User: The target is an archaeal OB domain-containing protein.

Target sequence: MEEYTPQNSTGMNNKQQSSNRWSWYRRNGKTQVKDLVVDSPVNGLELFVVRRYPRRQIVSESYTGPIAAAAGRDETGIVGLVLWGEDVDKISPGDVIRVQNGWCRSRNGQLVVSSGRYGRLLLIEA

Starting binder sequence: DEENESDDDAALRILFESVAEGIARDRGIPDVEEVKALGLVGLNRAIENSPRSQRLWRRHRRRRQ

Predicted complex (target, then binder):
């Protein structure tokens, strides 16, 4: 599935400066949960995983494979996570991950972060 | 695609259902529909405030000091 994940060529530069006025003053490449914006790319967000839910299966024309819900947090808040593919088996409560080329959505007023098919959740601390 | 749910919409639905089922199990609530009535905001607050989540978070913060 290609159309859901924004293409991010992964420059570590100030890619987030154009999405929110106050974000342009932030330090390079670091995003916090409080900084997330609906329907916008997510890069440099580090989360501590506090809960992981049992895997489920998605079958669609764009993707067939495992998916799992999780919850992650930092000092500023908690956010829902969607894990895709191998990340379902790789990521556990207690891990620290970094979102690369992810996407922020909203459901019922709650923010959710996903790597989608083309983003990555990098395991920083196990 | 046709009338099929998008991958993003399916993921959000699955997230909501998974969280509600998990909280129902954690709290011994047999009817998951009661938990779903809380909405995702209420569900995330329940996760954030759970003793296990807080113990994991506090342990993590201590290690970073």
């Amino acid at each position: 599935m290609e159309e859901y994940t924004p293409q991010n060529s992964t420059g570590m530069n100030n890619k987030q400066q154009s999405s929110n006025r106050w974000s342009w003053y932030r330090r390079n490449g670091k995003t916090q949960v409080k900084d997330l914006v609906v329907d916008s790319p997510v890069n440099g967000l580090e989360l501590f995983v506090v809960r992981r839910y049992p895997r489920r299966q998605i079958v669609s024309e764009s993707y067939t494979g495992p998916i799992a819900a999780a919850a992650g947090r930092d000092e500023t808040g908690i956010v829902g996570l969607v894990l895709w593919g191998e990340d379902v088996d790789k990521i556990s409560p207690g891990d620290v991950i970094r979102v690369q080329n992810g996407w922020c959505r909203s459901r019922n007023g709650q923010l959710v972060v996903s790597s989608g098919r083309y983003g990555r959740l990098l395991l920083i601390e196990a | 695609d046709e009338e099929n749910e998008s991958d993003d919409d399916a993921a959000l639905r699955i997230l909501f259902e998974s969280v509600a089922e998990g909280i129902a199990r954690d709290r011994g609530i047999p009817d998951v529909e009661e938990v779903k009535a809380l909405g995702l905001v209420g569900l995330n607050r329940a996760i954030e405030n759970s003793p296990r989540s807080q113990r994991l978070w506090r342990r993590h913060r201590r290690r970073r000091q």

Reply: All structures and effects described here are computed predictions, unconfirmed by experiment.

User: What does the first step, S18W in the binder's helix 1, do?

Reply: S18W is predicted to weaken binding. The binder's small S18 rests against target Y53, whereas the tryptophan variant cannot be placed reliably. The large ring may lack room, though that is an inference. The starting sequence remains the working design.

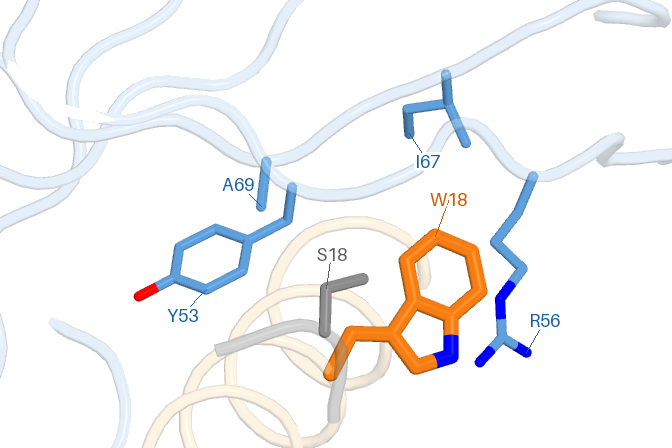
S18W, with the old side chain in gray, the new one in orange, and target Y53, R56, I67 and A69 in blue. The close-ups each come from a single predicted structure, whose polar contacts are dashed; the text goes by what most predictions agree on, which may be fewer bonds.

User: How about L15K, in the same helix?

Reply: This change is predicted to diminish binding sharply. Binder L15 lies on a nonpolar patch formed by target A69, G80, V82 and V112. With lysine, the binder's placement becomes uncertain, plausibly because burying a charge there is costly. The change is dropped.

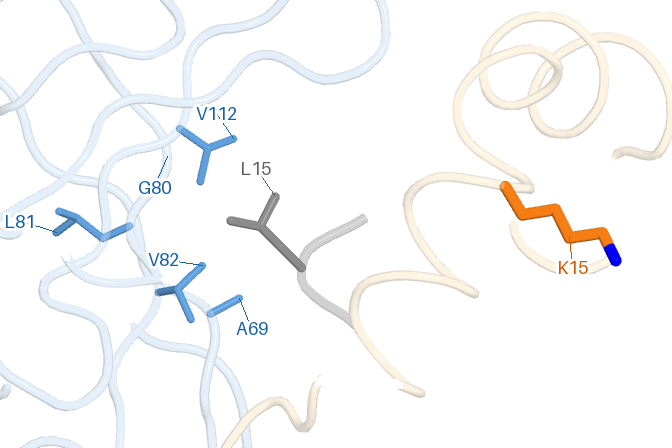
L15K laid onto the earlier design's pose, with target A69, G80, V82 and V112.

User: And L15W?

Reply: L15W is predicted to strengthen binding greatly. Tryptophan keeps leucine's partners, reaches target Q110 and forms hydrogen bonds to the backbone of target A70 and L81. Elsewhere, binder L12 meets target R105, while binder R61 loses its packing against target E75. The ring probably suits this patch by combining a broad nonpolar face with a hydrogen bond donor. W15 enters the working design.

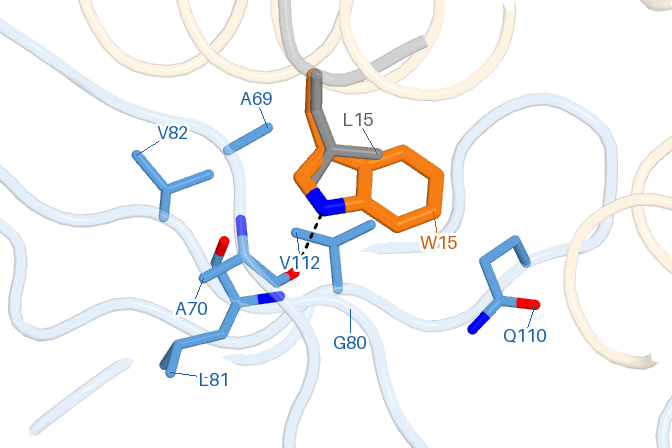
L15W among target A69, A70, G80, L81, V82, Q110 and V112.

User: What happens with I47Y, in helix 3?

Reply: Predicted binding stays about level. Binder I47 touches target A71 and I78, and tyrosine retains only I78. The salt bridge from binder D8 to target R105 also disappears. The contacts do not explain why these losses cost so little, and the working design keeps I47.

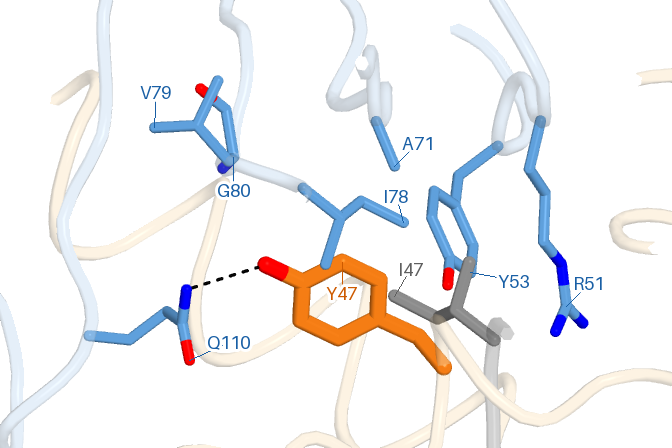
I47Y with target R51, Y53, A71, I78 and Q110.

User: What is the effect of D26E, in helix 1?

Reply: It is predicted to boost binding. Both acids form a salt bridge with target R51, but glutamate's extra carbon may let the pair meet with the binder seated more comfortably. Contacts do shift elsewhere: binder L40 gains target V112 and binder V41 gains target Q110, while binder L12 leaves target R107 and binder N44 loses its hydrogen bond to Q110. E26 is carried forward with W15.

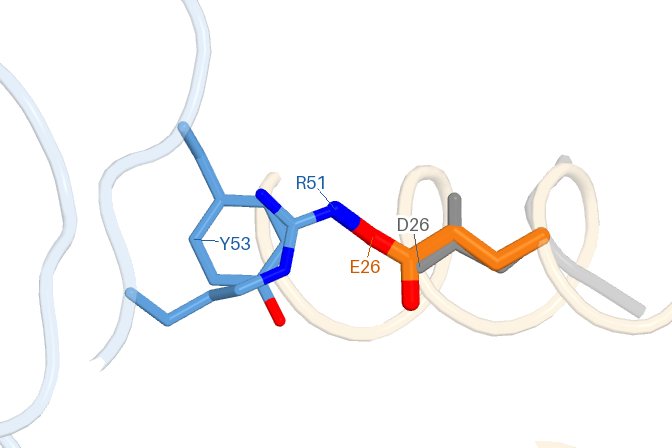
D26E beside target R51 and Y53.

User: How does V41I, in helix 3, fare?

Reply: V41I is predicted to weaken binding. Valine leans on target Q110, but isoleucine finds no lasting partner, and neighboring binder L40 loses target R107 and V112. Binder L12, W15 and F16 pick up target R107, Q110 and N108, respectively, apparently without making up the difference. The extra bulk may shift helix 3, and V41 stays.

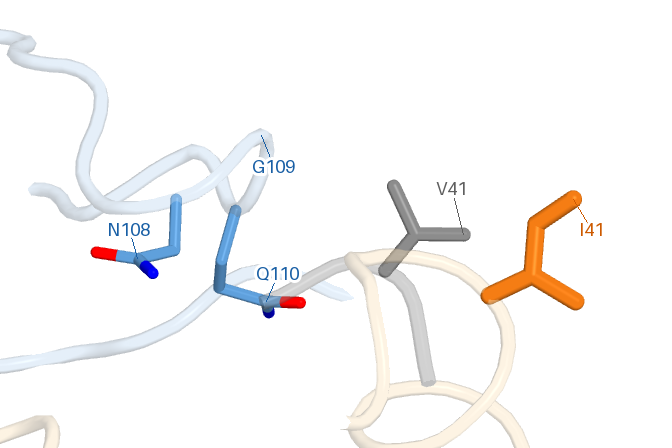
V41I with target N108, G109 and Q110.

User: What about W15Q?

Reply: Binding is predicted to be roughly unchanged. Glutamine still touches target A69, V82 and V112, but gives up G80 and the backbone hydrogen bonds. Binder L12 and F16 gain target R107 and N108, respectively, while binder L40 loses target V112.

So neither the ring nor those hydrogen bonds seem essential in this background. Tryptophan and glutamine both offer an uncharged side chain with a polar group, unlike leucine or lysine, but the contacts do not establish that as the reason. The working design retains W15.

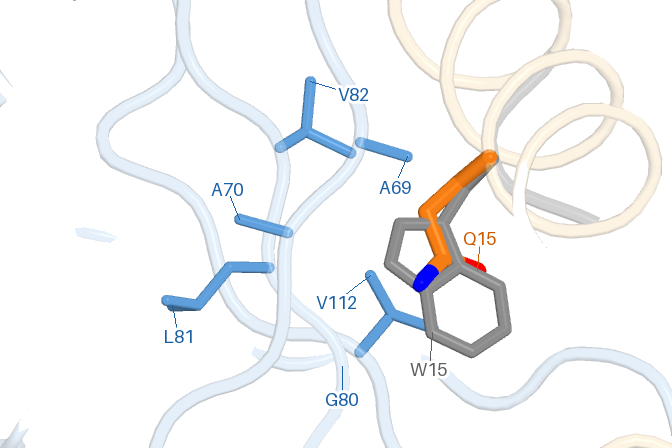
W15Q among target A69, A70, G80, L81, V82 and V112.

User: What does E2T do, in the loop at the binder's start?

Reply: It makes no appreciable difference to predicted binding. Neither glutamate nor threonine holds a consistent contact with the target, and E2 stays.

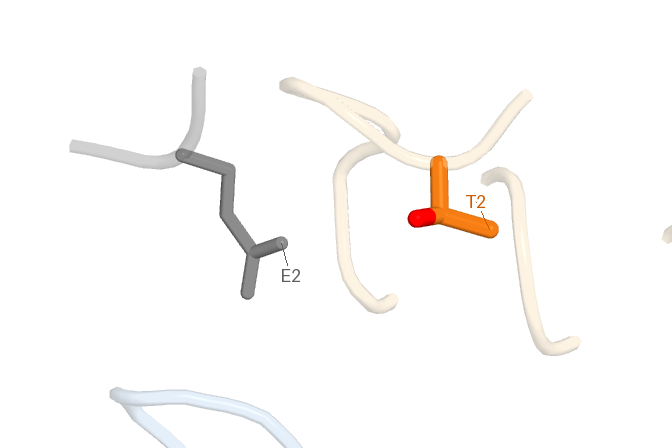
E2T with the old binder laid onto the new pose and no target residue close enough to draw.

User: And E2N?

Reply: Predicted binding again holds steady. Asparagine, like glutamate, has no stable partner on the target, suggesting that this position's charge and shape matter little to the interface. The change is not kept.

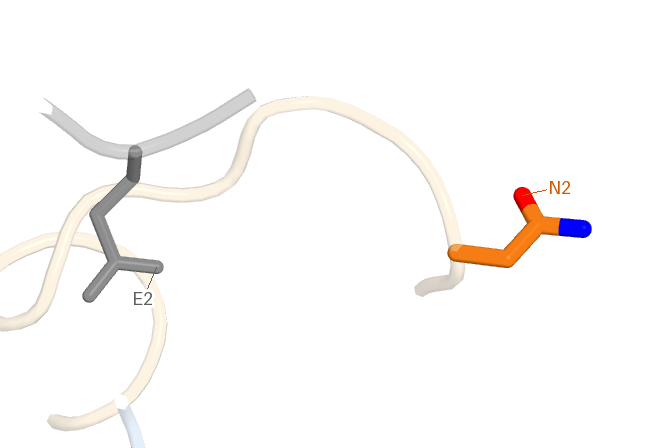
E2N with the old binder overlaid on the new pose and no target residue within drawing range.

User: The next step is E26Q. What follows?

Reply: E26Q is predicted to diminish binding. The salt bridge to target R51 becomes a hydrogen bond. Binder L40, V41 and I47 also lose target V112, Q110 and R51, respectively, although binder W15 gains target Q110 and L40 gains target G109. Glutamine has glutamate's length without its charge, and aspartate has the charge without the length, so this position appears to benefit from both. E26 remains.

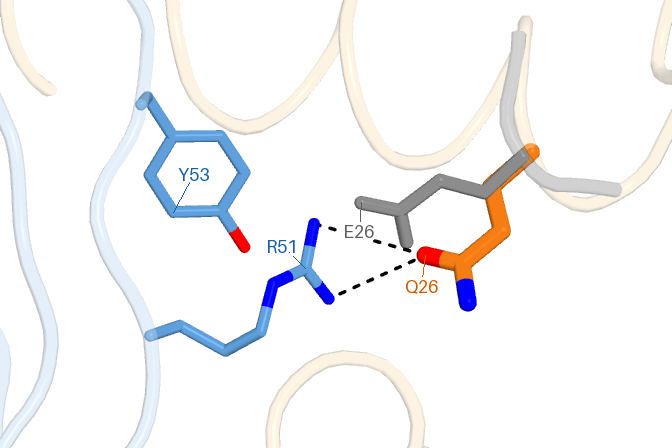
E26Q beside target R51 and Y53.

User: How does I47M compare with the working design?

Reply: Methionine here is predicted to weaken binding. Binder I47 now nestles among target R51, Y53, A71 and I78, and methionine trades them all for Q110. Binder L40 and V41 lose contacts too, despite new ones for binder L12, W15 and L40 itself. The flexible chain seems to stray from a site where tyrosine at least holds on to target I78. I47 is retained.

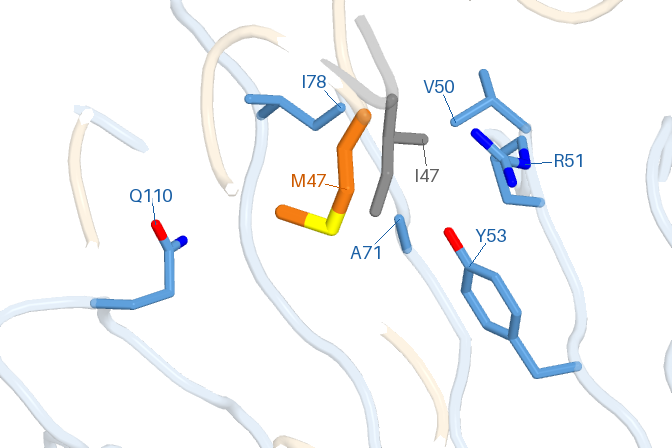
I47M with target R51, Y53, A71, I78 and Q110.

User: What about F16M, in helix 1?

Reply: The prediction shows little change in binding. Phenylalanine only grazes target N108, and methionine makes no persistent contact, consistent with a position at the rim. Binder D8 shifts from target W103 toward R105, and binder D7 loses target W84. The working design keeps F16.

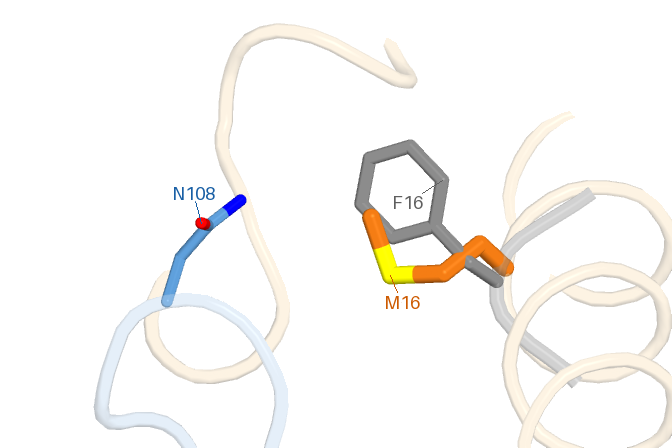
F16M near target N108.

User: And L40F, in helix 3?

Reply: L40F is predicted to strengthen binding. Leucine touches target R107, Q110 and V112, while phenylalanine keeps R107 and Q110. Target R107 also gains a salt bridge from binder D9 and contact with binder L12, and binder N44 forms a hydrogen bond to the backbone of target I78. In exchange, binder W15 loses target V112 and its hydrogen bond to target L81, and binder I47 loses I78.

A flat aromatic ring can lie well against arginine and glutamine, so the gain may come from that fit, the surrounding adjustments, or both. F40 joins W15 and E26 in the working design.

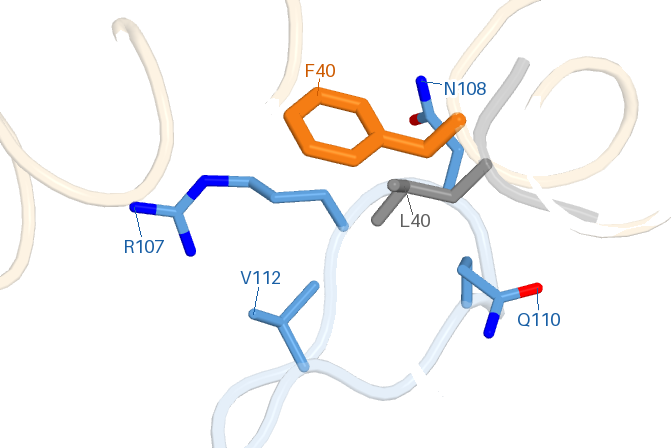
L40F with target R107, N108, Q110 and V112.

User: Moving to helix 4, what does S53Q do?

Reply: It leaves predicted binding about where it is. Glutamine preserves serine's contact with target V50 and adds a hydrogen bond to target R73. Losses elsewhere may offset this: binder D9 no longer pairs with target R105, and binder N44 and I47 stop resting against target I78 and R51, respectively. S53 stays.

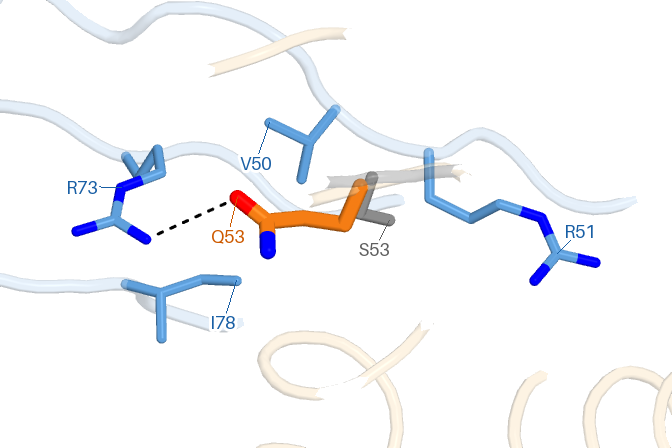
S53Q with target V50, R51, R73 and I78.

User: What comes of E21D, in helix 1?

Reply: No real shift in binding is predicted. Either acid forms a salt bridge with target R56, so length seems less important here than at binder position 26. E21 is kept.

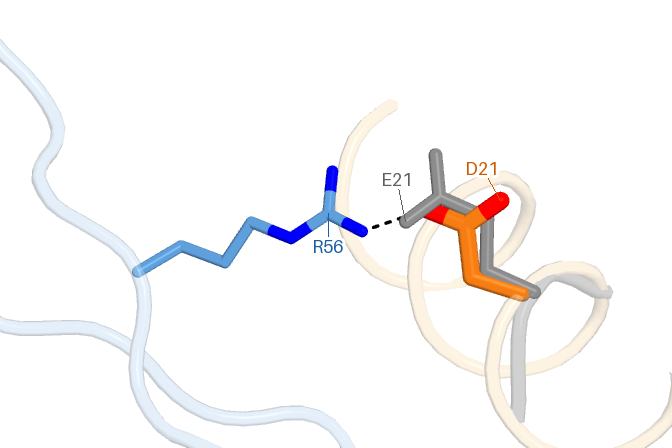
E21D beside target R56.

User: How about S53M?

Reply: This step is predicted to diminish binding severely. Methionine keeps serine's contact with target V50 and extends to R51, but binder N44 loses both its packing and its backbone hydrogen bond with target I78. Size alone is an unlikely cause, since glutamine is tolerated. That variant preserves the N44 hydrogen bond, so its loss, or crowding near target R51, may be responsible. The working design keeps S53.

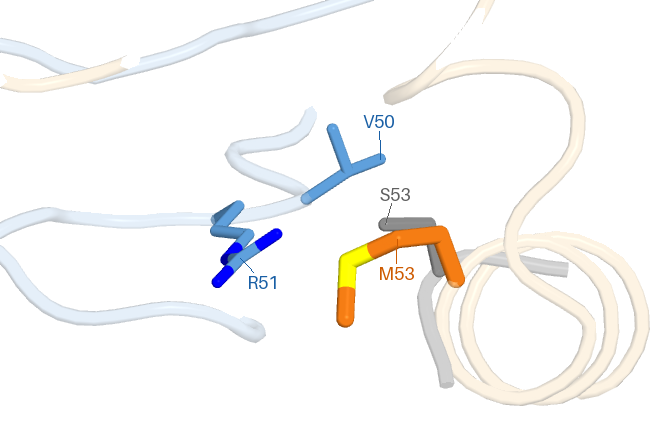
S53M beside target V50 and R51.

User: And L56M, also in helix 4?

Reply: Predicted binding is much the same. Leucine sits against target F48, V50 and P93, and methionine keeps F48 and P93. Binder S53 also loses target V50, but binder R52 is no longer close to the like charge of target R51, which may compensate. L56 stays.

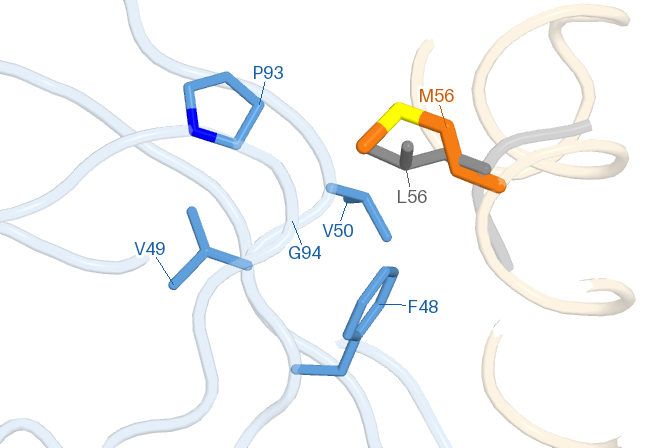
L56M with target F48, V50, P93 and G94.

User: Which design comes out best overall?

Reply: The working design carrying L15W/D26E/L40F. Together these changes are predicted to strengthen binding greatly over the start, and the interface is modelled with confidence.

Its sequence: DEENESDDDAALRIWFESVAEGIARERGIPDVEEVKALGFVGLNRAIENSPRSQRLWRRHRRRRQ

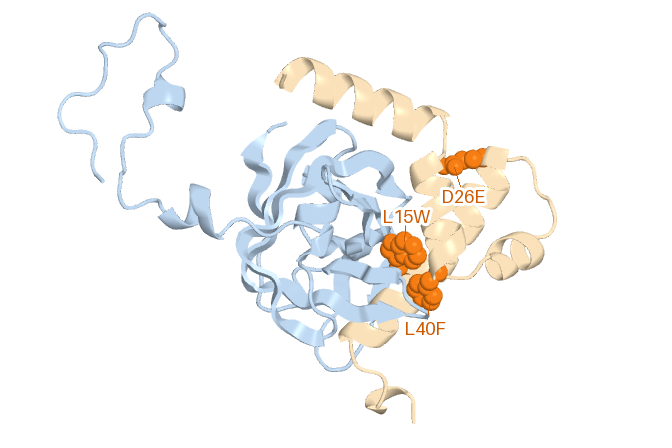
The whole final complex, with the target pale blue, the binder pale orange and the L15W/D26E/L40F side chains as orange spheres.

User: What does this target want from a binder?

Reply: The predictions favor an uncharged center flanked by acids that meet the target's arginines. Binder position 15 covers the patch around target A69, G80 and V82, where tryptophan is favored and glutamine does about as well. Position 26 prefers glutamate for target R51, while position 21 accepts either acid for target R56.

On helix 3, they favor phenylalanine at 40 against target R107 and Q110, valine at 41, and isoleucine at 47 near target Y53 and A71, with tyrosine tolerated. The hydrogen bond from binder N44 to the backbone of target I78 looks worth preserving. On helix 4, serine or glutamine suits 53, and leucine or methionine suits 56, against target F48 and P93. Binder I14, E48 and W57 also line the modelled interface, though no step tests them, and positions 2 and 16 tolerate the changes tried.

The predictions argue against lysine at binder position 15 and methionine at 53 most of all, and also against tryptophan at 18, removing the charge at 26, isoleucine at 41 and methionine at 47.